Q: The target is the protein translation factor SUI1 homolog from Candidatus Lokiarchaeota archaeon, with this sequence: MSICPKCSLPKELCVCGDIEQEESQIKIRVVKRKYGRVVTLIEGLETGVMKDIVNKLKTKCACGGTNKKDHLELQGDHRHVAKDFLIHTGYSEDKILVQ
The binder is a nanobody, numbered sequentially along its chain, and its starting sequence is the first baseline: QVQLVESGGGLVQAGGSLRLSCAASGRTDLIIGMGWFRQAPGKEREIVGAILILVNRAYYADSVRGRVTISRDYAQNTVYLQMNSLKPEDTAVYYCAAGRSVDLGSLYRPEGYAYWGQGTQVTVSS

Structure prediction before any mutation:
């Protein structure tokens, strides 16, 4: 069974040649808030999946989090957990920028 | 914890179209991938296509590429398989499957899916 080097799927499932899709770049970064607290921001996700993603990440990180209009917030620095989670669910690593 | 119900199967002439539905209920918050599989008489169950829900991206087997489309109704937790230009070799029982650990490496394998529907028969006559 051949594996597509671009998407890592078996060729039976590969869509690289059939669909030219622009994936939005996902940005994962931290910002400081009051009293030295940090928040992880995740930008670039489709609105339709943001609620599900934040709920799963809050559980995985055991932290608070919220779904804003154009990004997700998680309490604490969870940049690498969030990146690994998104890759595991199917996002392309080269489209995820951790800052 | 998750129940899946397929519908939309039936008899159709070659060249025709069918739309299959898979309604999910129960702990649907556990599902991150849903797939369509089919099994023809005397053959092994094979992938038709799958969707990774958190990416909102569908993937298709080569044998049906260009003829099928997977879509999703967010409000009703329902996934559809639109099949066009049907051929007699598409005759099979079609199964909906769902998984909470499905990823790119397990997307095409039945073992990646924990929940299965009972199947719906699609018969394509010449």
């Amino acid at each position: 069974m051949s594996i597509c080097p671009k998407c890592s799927l078996p060729k039976e499932l590969c869509v690289c040649g059939d669909i030219e899709q622009e994936e939005s770049q996902i940005k994962i970064r931290v910002v400081k808030r009051k009293y030295g607290r940090v928040v992880t921001l995740i930008e670039g996700l489709e609105t339709g999946v943001m609620k599900d993603i934040v709920n799963k990440l809050k559980t995985k990180c055991a932290c608070g989090g919220t779904n804003k209009k154009d990004h997700l917030e998680l309490q604490g620095d969870h940049r690498h957990v969030a990146k690994d989670f998104l890759i595991h669910t199917g996002y392309s690593e080269d489209k995820i920028l951790v800052q | 914890q998750v129940q899946l119900v397929e519908s939309g199967g039936g008899l159709v002439q070659a060249g025709g179209s069918l739309r299959l539905s898979c309604a999910a209920s129960g702990r649907t918050d556990l599902i991150i991938g849903m797939g369509w599989f089919r099994q023809a008489p005397g053959k092994e169950r094979e992938i038709v296509g799958a969707i990774l829900i958190l990416v909102n991206r569908a993937y298709y087997a080569d044998s049906v590429r260009g003829r099928v489309t997977i879509s999703r109704d967010y409000a009703q937790n329902t996934v559809y398989l639109q099949m066009n230009s049907l051929k007699p070799e598409d005759t099979a029982v079609y199964y909906c499957a769902a998984g909470r650990s499905v990823d790119l490496g397990s997307l095409y394998r039945p073992e990646g899916y924990a929940y299965w529907g009972q199947g719906t028969q699609v018969t394509v006559s010449s």
Structures and effects here are computed, not measured: each effect reflects how a structure prediction model scores the interface.
The first candidate combines Leu52 to Val, Tyr59 to Ile and Leu104 to Phe. In the baseline, Leu52 lightly touches the target's Thr89 and Gly90, Tyr59 grazes its Leu13 and Val15, and Leu104 packs against its Leu9. If this variant were made, would it lose grip on the target?

A: Yes, its predicted grip would loosen, so the baseline stands. The model finds no reliable placement, leaving no new contacts to read. Shorter Val52 may reach the target less well, but three mutations arrive together and their shares can't be separated.

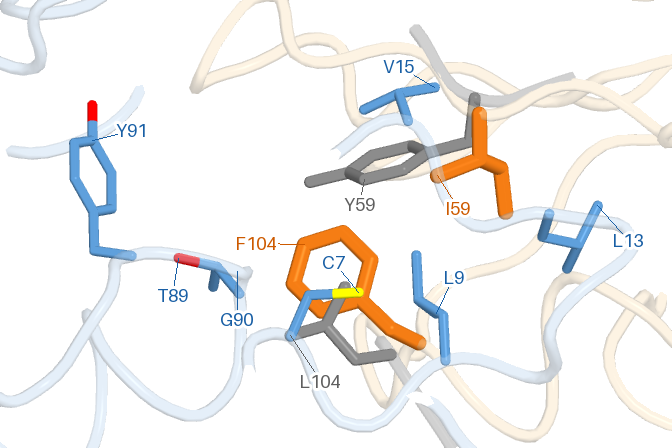
Leu104 to Phe and Tyr59 to Ile laid onto the earlier design's pose, with old side chains gray, new ones orange, and target residues such as Leu9, Val15 and Thr89 blue. Throughout, dashed lines are the polar contacts of just the one model drawn; the text counts only contacts that most of the models share.

Q: The next candidate carries Asp29 to Thr, Arg57 to Ser, Tyr59 to Ser and Tyr108 to His. Asp29 makes a backbone hydrogen bond to the target's Lys56, Arg57 a salt bridge with its Glu23, and Tyr108 packs on its Pro10 and Leu13; Tyr59 only grazes Leu13 and Val15. Would this set tighten or loosen the grip on the target?

A: Loosen it, the model predicts, and the baseline is unchanged. Again no dependable pose emerges. A likely contributor is Ser57, which has no charge to pair with Glu23, though the other three mutations may matter too.

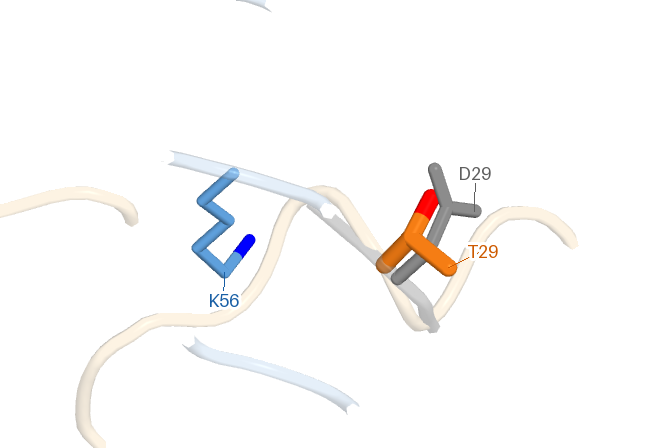
Asp29 to Thr laid onto the earlier design's pose, near the target's Lys56.

Q: Now take Leu52 to Gln, Leu54 to Tyr and Arg57 to Ile. Leu54 packs among the target's Asp52, Ile53, Lys56, Phe85 and Thr89 and makes a backbone hydrogen bond to Tyr91. Leu52 lightly touches Thr89 and Gly90, and Arg57 pairs with Glu23. If these were the only differences from the baseline, would binding remain the same?

A: No, predicted binding would decrease, and none of the three is kept. The model can't place this variant confidently either. Ile57, like Ser before it, cannot form the salt bridge with Glu23, which may be part of the cost.

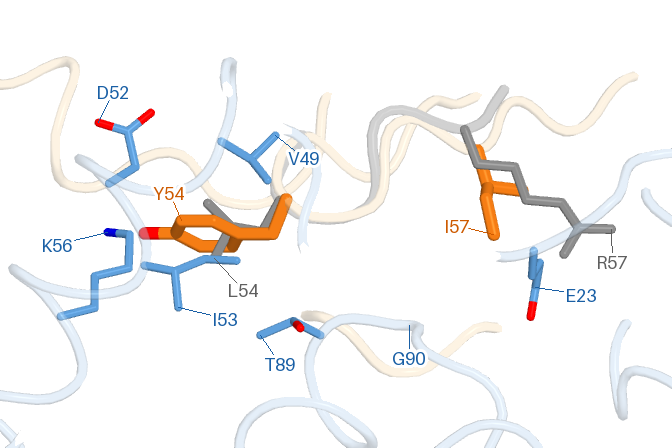
Leu54 to Tyr and Arg57 to Ile laid onto the earlier design's pose, with target residues including Glu23, Ile53 and Lys56.

Q: Leu54 to Tyr returns, this time with Tyr59 to Pro and Leu104 to Ile, while Arg57 stays. The old residues have the contacts already described: Leu54 in its nonpolar and charged surroundings, Tyr59 near Leu13 and Val15, Leu104 on Leu9. If the variant were made, would it lose grip on the target?

A: No, its predicted grip stays about the same, and the baseline is retained. Tyr54 packs on the target's Val49, Ile53 and Thr89, hydrogen-bonds to Asp52 and Lys56, and keeps the backbone bond to Tyr91. Pro59 packs on Val15 and Ile19, and Ile104 on Cys7 and Ile19. Asp29 loses its bond to Lys56 and Asn56 its bond to Glu46, so gains and losses may cancel.

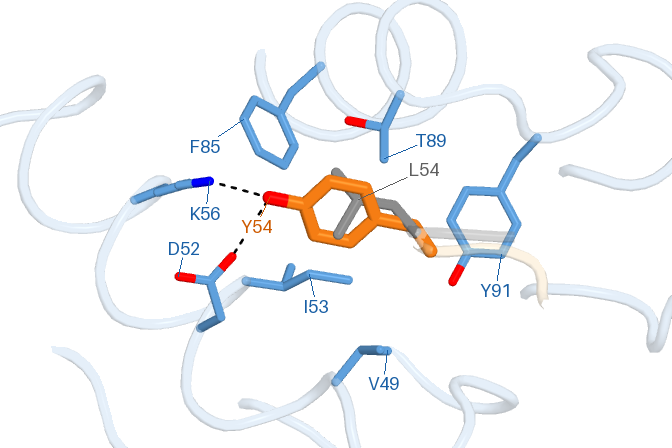
Leu54 to Tyr beside the target's Asp52, Ile53, Lys56 and Tyr91.

Q: The next candidate pairs Ile32 to Leu with Tyr108 to Arg. Ile32 packs on the target's Lys56, and Tyr108 on Pro10 and Leu13. Would the pair tighten or loosen the grip on the target?

A: Tighten it, by prediction, and both mutations enter the baseline. Leu32 now packs on the target's His88 and Thr89, while Arg108 stays against Leu13. Elsewhere, Tyr74 reaches Val49 and Val102 reaches Gly90. Arg's positive charge may suit the acidic residues in this part of the target, but nothing here separates the two mutations.

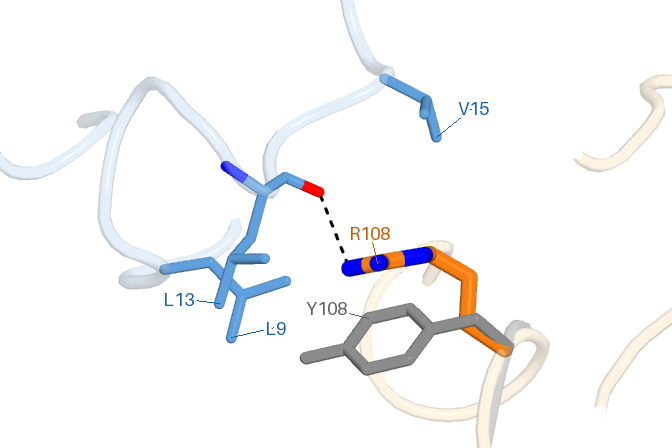
Tyr108 to Arg, with the old binder laid onto the new pose, near the target's Leu9, Leu13 and Val15.

Q: On that new baseline come Val55 to Ala, Asn56 to Val and Tyr59 to Ile. Val55 packs on the target's Gly90 and Tyr91, Asn56 hydrogen-bonds to Glu46 and packs on Val49, and Tyr59 packs on Ile19. If these were the only differences from the baseline, would binding remain the same?

A: No, it would increase, according to the model, and all three mutations are carried forward. The binder shifts, yet Ala55 keeps Gly90 and Tyr91, Val56 packs on Glu46 and Val49, and Ile59 holds Ile19. Arg57 adds a hydrogen bond to the backbone of Gly90. Nonpolar Val and Ile probably suit their nonpolar neighbors, Val49 and Ile19.

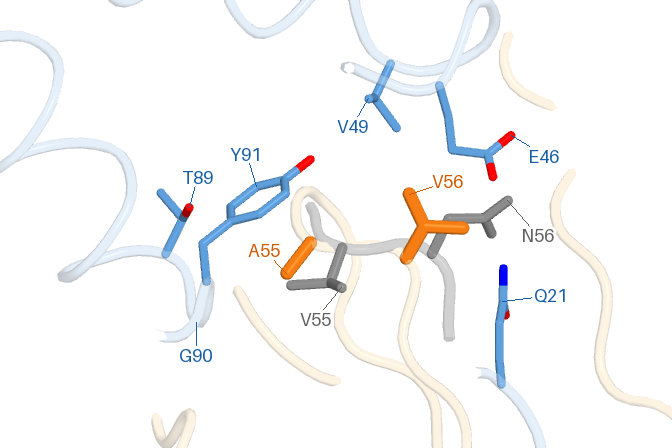
Val55 to Ala and Asn56 to Val near the target's Glu46, Val49, Gly90 and Tyr91.

Q: Next are Ile31 to Leu and Leu104 to Ile. Ile31 has no steady contact with the target, and Leu104 packs on its Ile19. If the variant were made, would it lose grip?

A: Yes, its predicted grip would loosen, and the baseline keeps Ile31 and Leu104. The binder shifts and Ile104 has no steady contact. Arg72 loses a salt bridge with the target's Asp52, and Val102 loses Thr89 and Gly90. Asp29 and Arg57 gain hydrogen bonds to Lys56 and Ser92, but these may not make up for the losses.

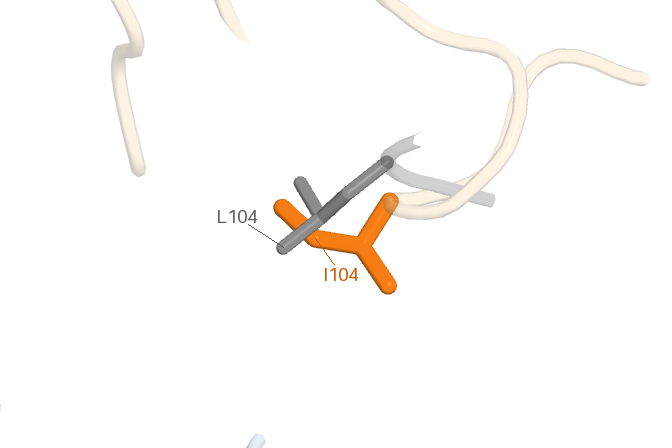
Leu104 to Ile, with the old binder laid onto the new pose and no target residue close enough to be drawn.

Q: Then Asp29 to Thr, Ile53 to Leu and Ala55 to Ser. Asp29 and Ile53 merely brush the target's Lys56 and Val49, while Ala55 packs on Gly90 and Tyr91. Would this combination tighten or loosen the grip?

A: Loosen it, by a wide predicted margin, so nothing is adopted. Ser55 keeps its neighbors and even hydrogen-bonds to the backbone of Gly90. Leu53 still brushes Val49, Thr29 has no steady contact, and Val56 no longer packs on Val49. These modest changes don't explain so large a drop.

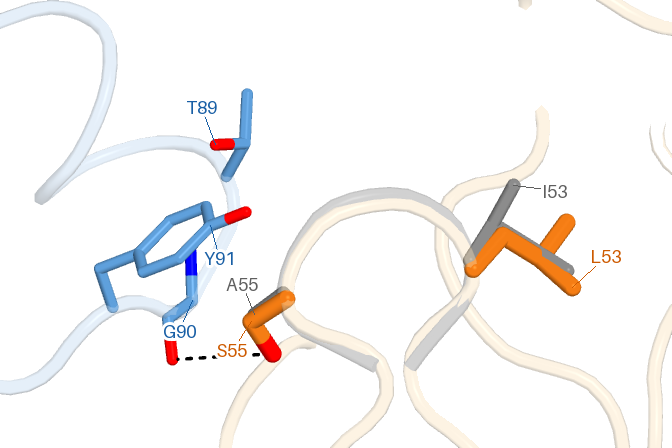
Ala55 to Ser and Ile53 to Leu near the target's Thr89, Gly90 and Tyr91.

Q: This candidate has Leu32 to Met, Arg57 to Thr, Ile59 to Thr and Val102 to Ile. Leu32 packs on the target's His88, Ile59 on Ile19, and Val102 on Thr89 and Gly90. Arg57 pairs with Glu23 and hydrogen-bonds to the backbone of Gly90. If these were the only differences from the baseline, would binding remain the same?

A: No, it would decrease greatly, the model suggests, and the baseline holds. The binder shifts, and Thr57 and Thr59 both lack steady contacts. Met32 packs on Thr89, and Ile102 on His88 and Thr89. Thr has neither the charge of Arg nor the greasy bulk of Ile, a plausible part of the loss.

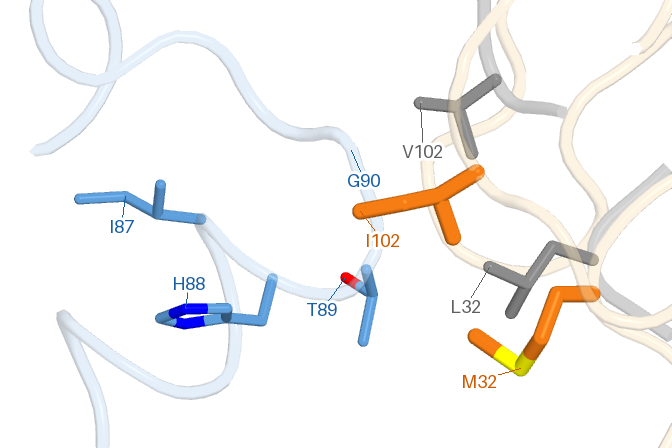
Val102 to Ile and Leu32 to Met near the target's Ile87, His88, Thr89 and Gly90.

Q: Now Leu52 to Ala with Ile59 back to Tyr. Leu52 packs on the target's Gly90 and Ile59 on its Ile19. If the variant were made, would it lose grip on the target?

A: Yes, its grip would be expected to loosen, and the baseline keeps Leu52 and Ile59. Ala52 just skims Thr89, while Tyr59 still packs on Ile19. Asp29 regains its backbone bond to Lys56, but Val56 loses Val49. Small Ala probably reaches less of the target than Leu.

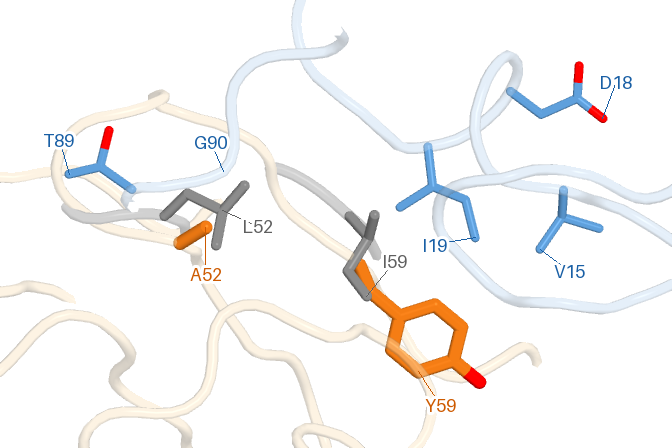
Ile59 to Tyr and Leu52 to Ala near the target's Ile19, Thr89 and Gly90.

Q: Four mutations follow: Leu30 to Ser, Val56 to Gly, Gly99 to Ala and Arg108 to Lys. Leu30 and Gly99 have no steady contact. Val56 packs on the target's Glu46 and Val49, and Arg108 forms a salt bridge with Asp18. Would they tighten or loosen the grip?

A: Neither, likely: the prediction is about level, and the baseline is kept. Gly56 scarcely meets Glu22 and Lys108 scarcely meets Val15, while Ser30 and Ala99 remain without steady contacts. Leu54 gains Val49 but loses Lys56, Arg72 trades Asp52 for Glu46, and Tyr74 hydrogen-bonds to Asp52. Such new contacts may offset what is lost.

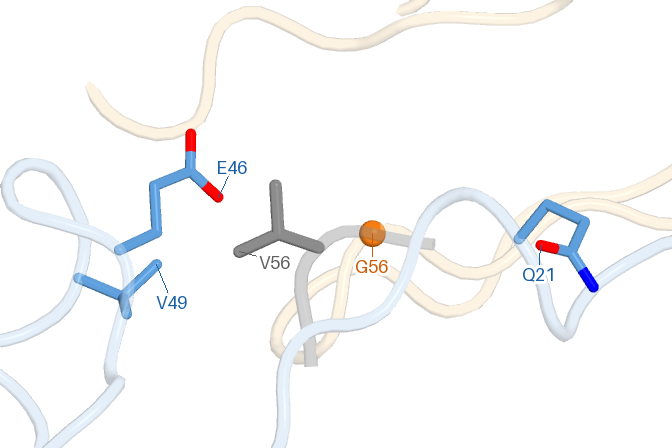
Val56 to Gly near the target's Gln21, Glu46 and Val49.

Q: Here Arg57 to Thr comes with Ile59 to Gly. Arg57 pairs with the target's Glu23 and hydrogen-bonds to the backbone of Gly90, and Ile59 packs on Ile19. If these were the only differences from the baseline, would binding remain the same?

A: No, predicted binding would decrease, and both old residues stay. The binder shifts and neither new residue keeps a steady contact. Thr cannot replace Arg's charge, and Gly has no side chain to pack on Ile19.

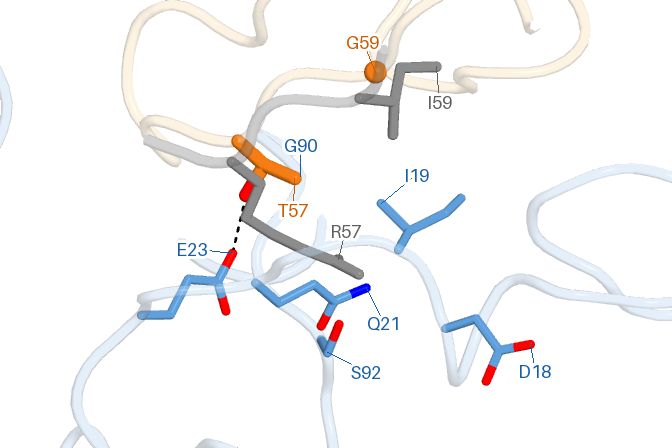
Arg57 to Thr and Ile59 to Gly near the target's Ile19, Glu23, Gly90 and Ser92.

Q: Next, Ala58 to Gly, Val102 to Leu and Arg108 to Lys. Ala58 skims the target's loop from Asp18 to Gln21, Val102 packs on Thr89 and Gly90, and Arg108 pairs with Asp18. If the variant were made, would it lose grip?

A: Yes, its predicted grip would loosen greatly, leaving the baseline as it is. Leu102 only skims His88, Lys108 has no steady contact, and Gly58 touches just Ile19 and Glu20. Val56 also loses Glu46 and Val49, despite new hydrogen bonds from Asp29 to Lys56 and Arg57 to Ser92. The larger Leu may fit poorly where Val102 sits.

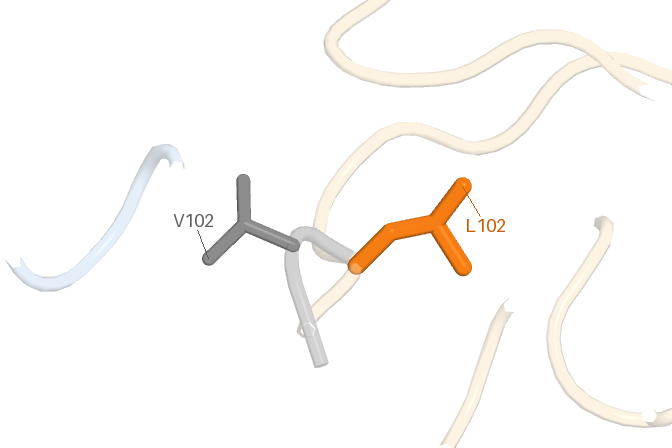
Val102 to Leu, with the old binder laid onto the new pose and no target residue close enough to be drawn.

Q: Positions 102 and 108 change again, with Val102 to Gln and Arg108 to Ile. The old contacts are the same: Val102 on Thr89 and Gly90, Arg108 with Asp18. Would this pair tighten or loosen the grip on the target?

A: Loosen it, and by a large predicted margin; neither mutation is kept. Gln102 retains Thr89 but not Gly90. Ile108 packs on the target's Leu9 and Leu13, but, being uncharged, cannot pair with Asp18. The binder also shifts, and Arg72 loses its salt bridge with Asp52.

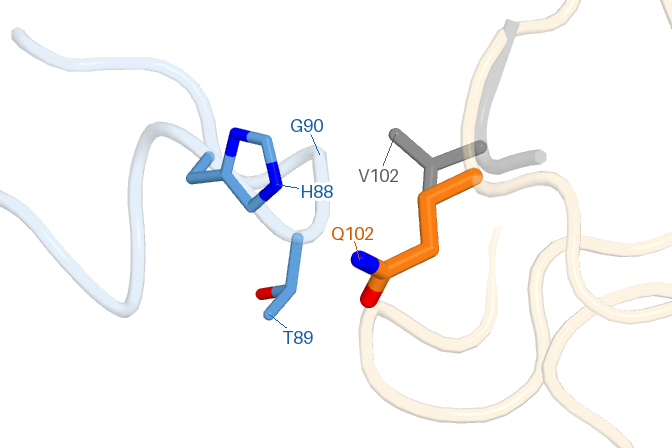
Val102 to Gln near the target's His88, Thr89 and Gly90.

Q: The following candidate joins Leu52 to Thr and Arg57 to Ser. Leu52 packs on the target's Gly90, while Arg57 pairs with Glu23 and hydrogen-bonds to the backbone of Gly90. If these were the only differences from the baseline, would binding remain the same?

A: No, it would decrease greatly by prediction, and the baseline is untouched. No trustworthy pose comes out. Ser57 gives up the charge facing Glu23, and Thr52 is smaller and more polar than Leu; either or both could contribute.

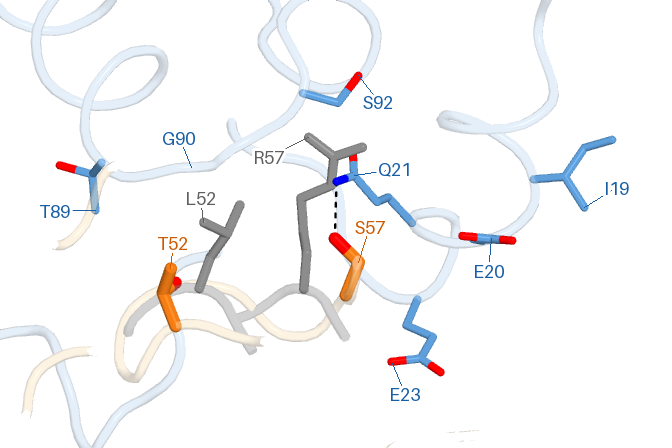
Arg57 to Ser and Leu52 to Thr near the target's Glu23, Thr89, Gly90 and Ser92.

Q: Now Gly33 to Ser, Leu52 to Met, Ala58 to Thr and Leu104 to Ile. Gly33 has no steady contact, Leu52 packs on the target's Gly90, Ala58 skims Asp18 to Gln21, and Leu104 packs on Ile19. If the variant were made, would it lose grip on the target?

A: No, its predicted grip would tighten, and all four mutations join the baseline. Met52 still packs on Gly90, Thr58 skims the same loop, and Ile104 packs on Val15 and Ile19. Asp29 gains a backbone bond to Lys56, and Arg57 a hydrogen bond to Ser92. Long, nonpolar Met may preserve reach at position 52, but the credit can't be divided.

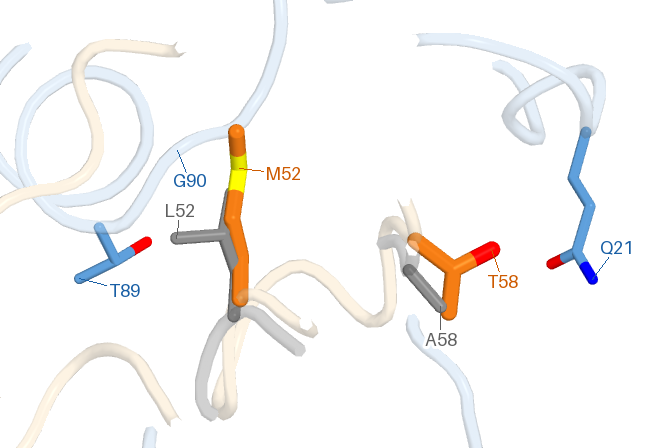
Ala58 to Thr and Leu52 to Met near the target's Gln21, Thr89 and Gly90.

Q: Asp29 to Tyr and Ile59 to Tyr come together next. Asp29 makes its backbone hydrogen bond to the target's Lys56, and Ile59 packs on Asp18. Would they tighten or loosen the grip?

A: Loosen it, with a large predicted drop, so both old residues remain. The model offers no confident placement. Since Asp29 bonds through its backbone, the contacts alone don't show why a new side chain there would cost so much.

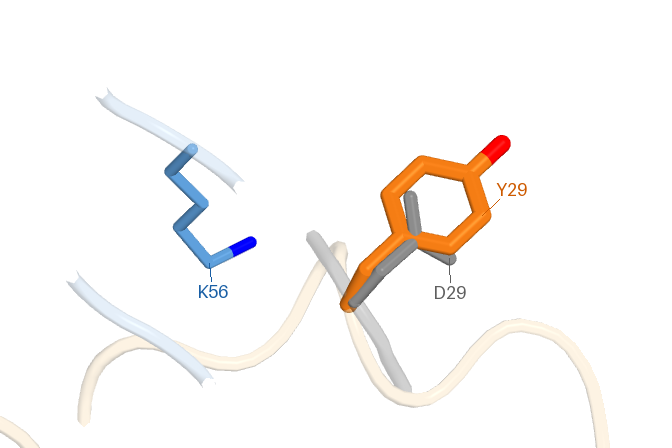
Asp29 to Tyr laid onto the earlier design's pose, near the target's Lys56.

Q: Which sequence is the overall best, and how does it compare with the start?

A: It is the baseline that includes Met52 and Ile104, predicted to be far better than the start, with moderate confidence in its interface: QVQLVESGGGLVQAGGSLRLSCAASGRTDLILSMGWFRQAPGKEREIVGAIMILAVRTIYADSVRGRVTISRDYAQNTVYLQMNSLKPEDTAVYYCAAGRSVDIGSLRRPEGYAYWGQGTQVTVSS

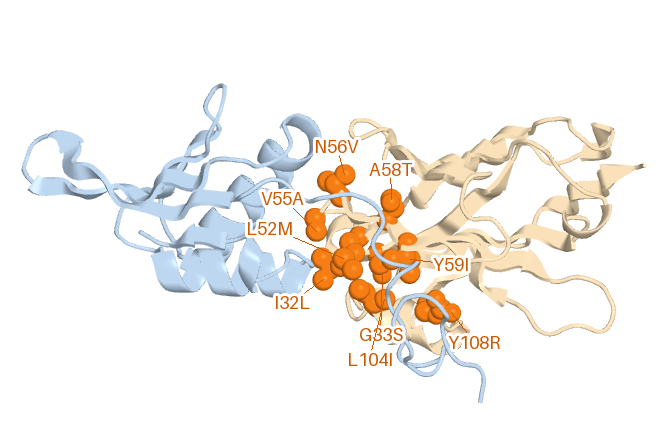
The whole final complex, with the target pale blue, the binder pale orange, and side chains that differ from the start shown as orange spheres.

Q: What, then, does this target want from a binder?

A: The predictions favor a positive charge at position 57, where Arg meets the target's Glu23; every candidate replacing it with Ser, Thr or Ile does worse, though always alongside other mutations. Arg also looks useful at 108, opposite Asp18, while Lys there is level in one combination and far worse in another.

Around these charges, the model favors nonpolar side chains of the right size. Position 52 appears to want length, with Met favored and Val, Ala, Thr and Gln all in losing candidates. Ile59 suits the Asp18 and Ile19 region, where Thr and Gly lose steady contact. Val102 seems best left alone beside Thr89 and Gly90, since Ile, Leu and Gln all appear in much weaker sets. Small Ala55 fits by Gly90 and Tyr91, and Leu54 is sound, with Tyr level at best.

Other positions are less settled. Ile104 is level, worse or better depending on its companions, and Val56 helps in one set though Gly56 is tolerated in another. Asp29 is safest kept, for reasons the contacts don't reveal. Above all, avoid removing the charge at 57 or trimming the nonpolar contacts at 52 and 59.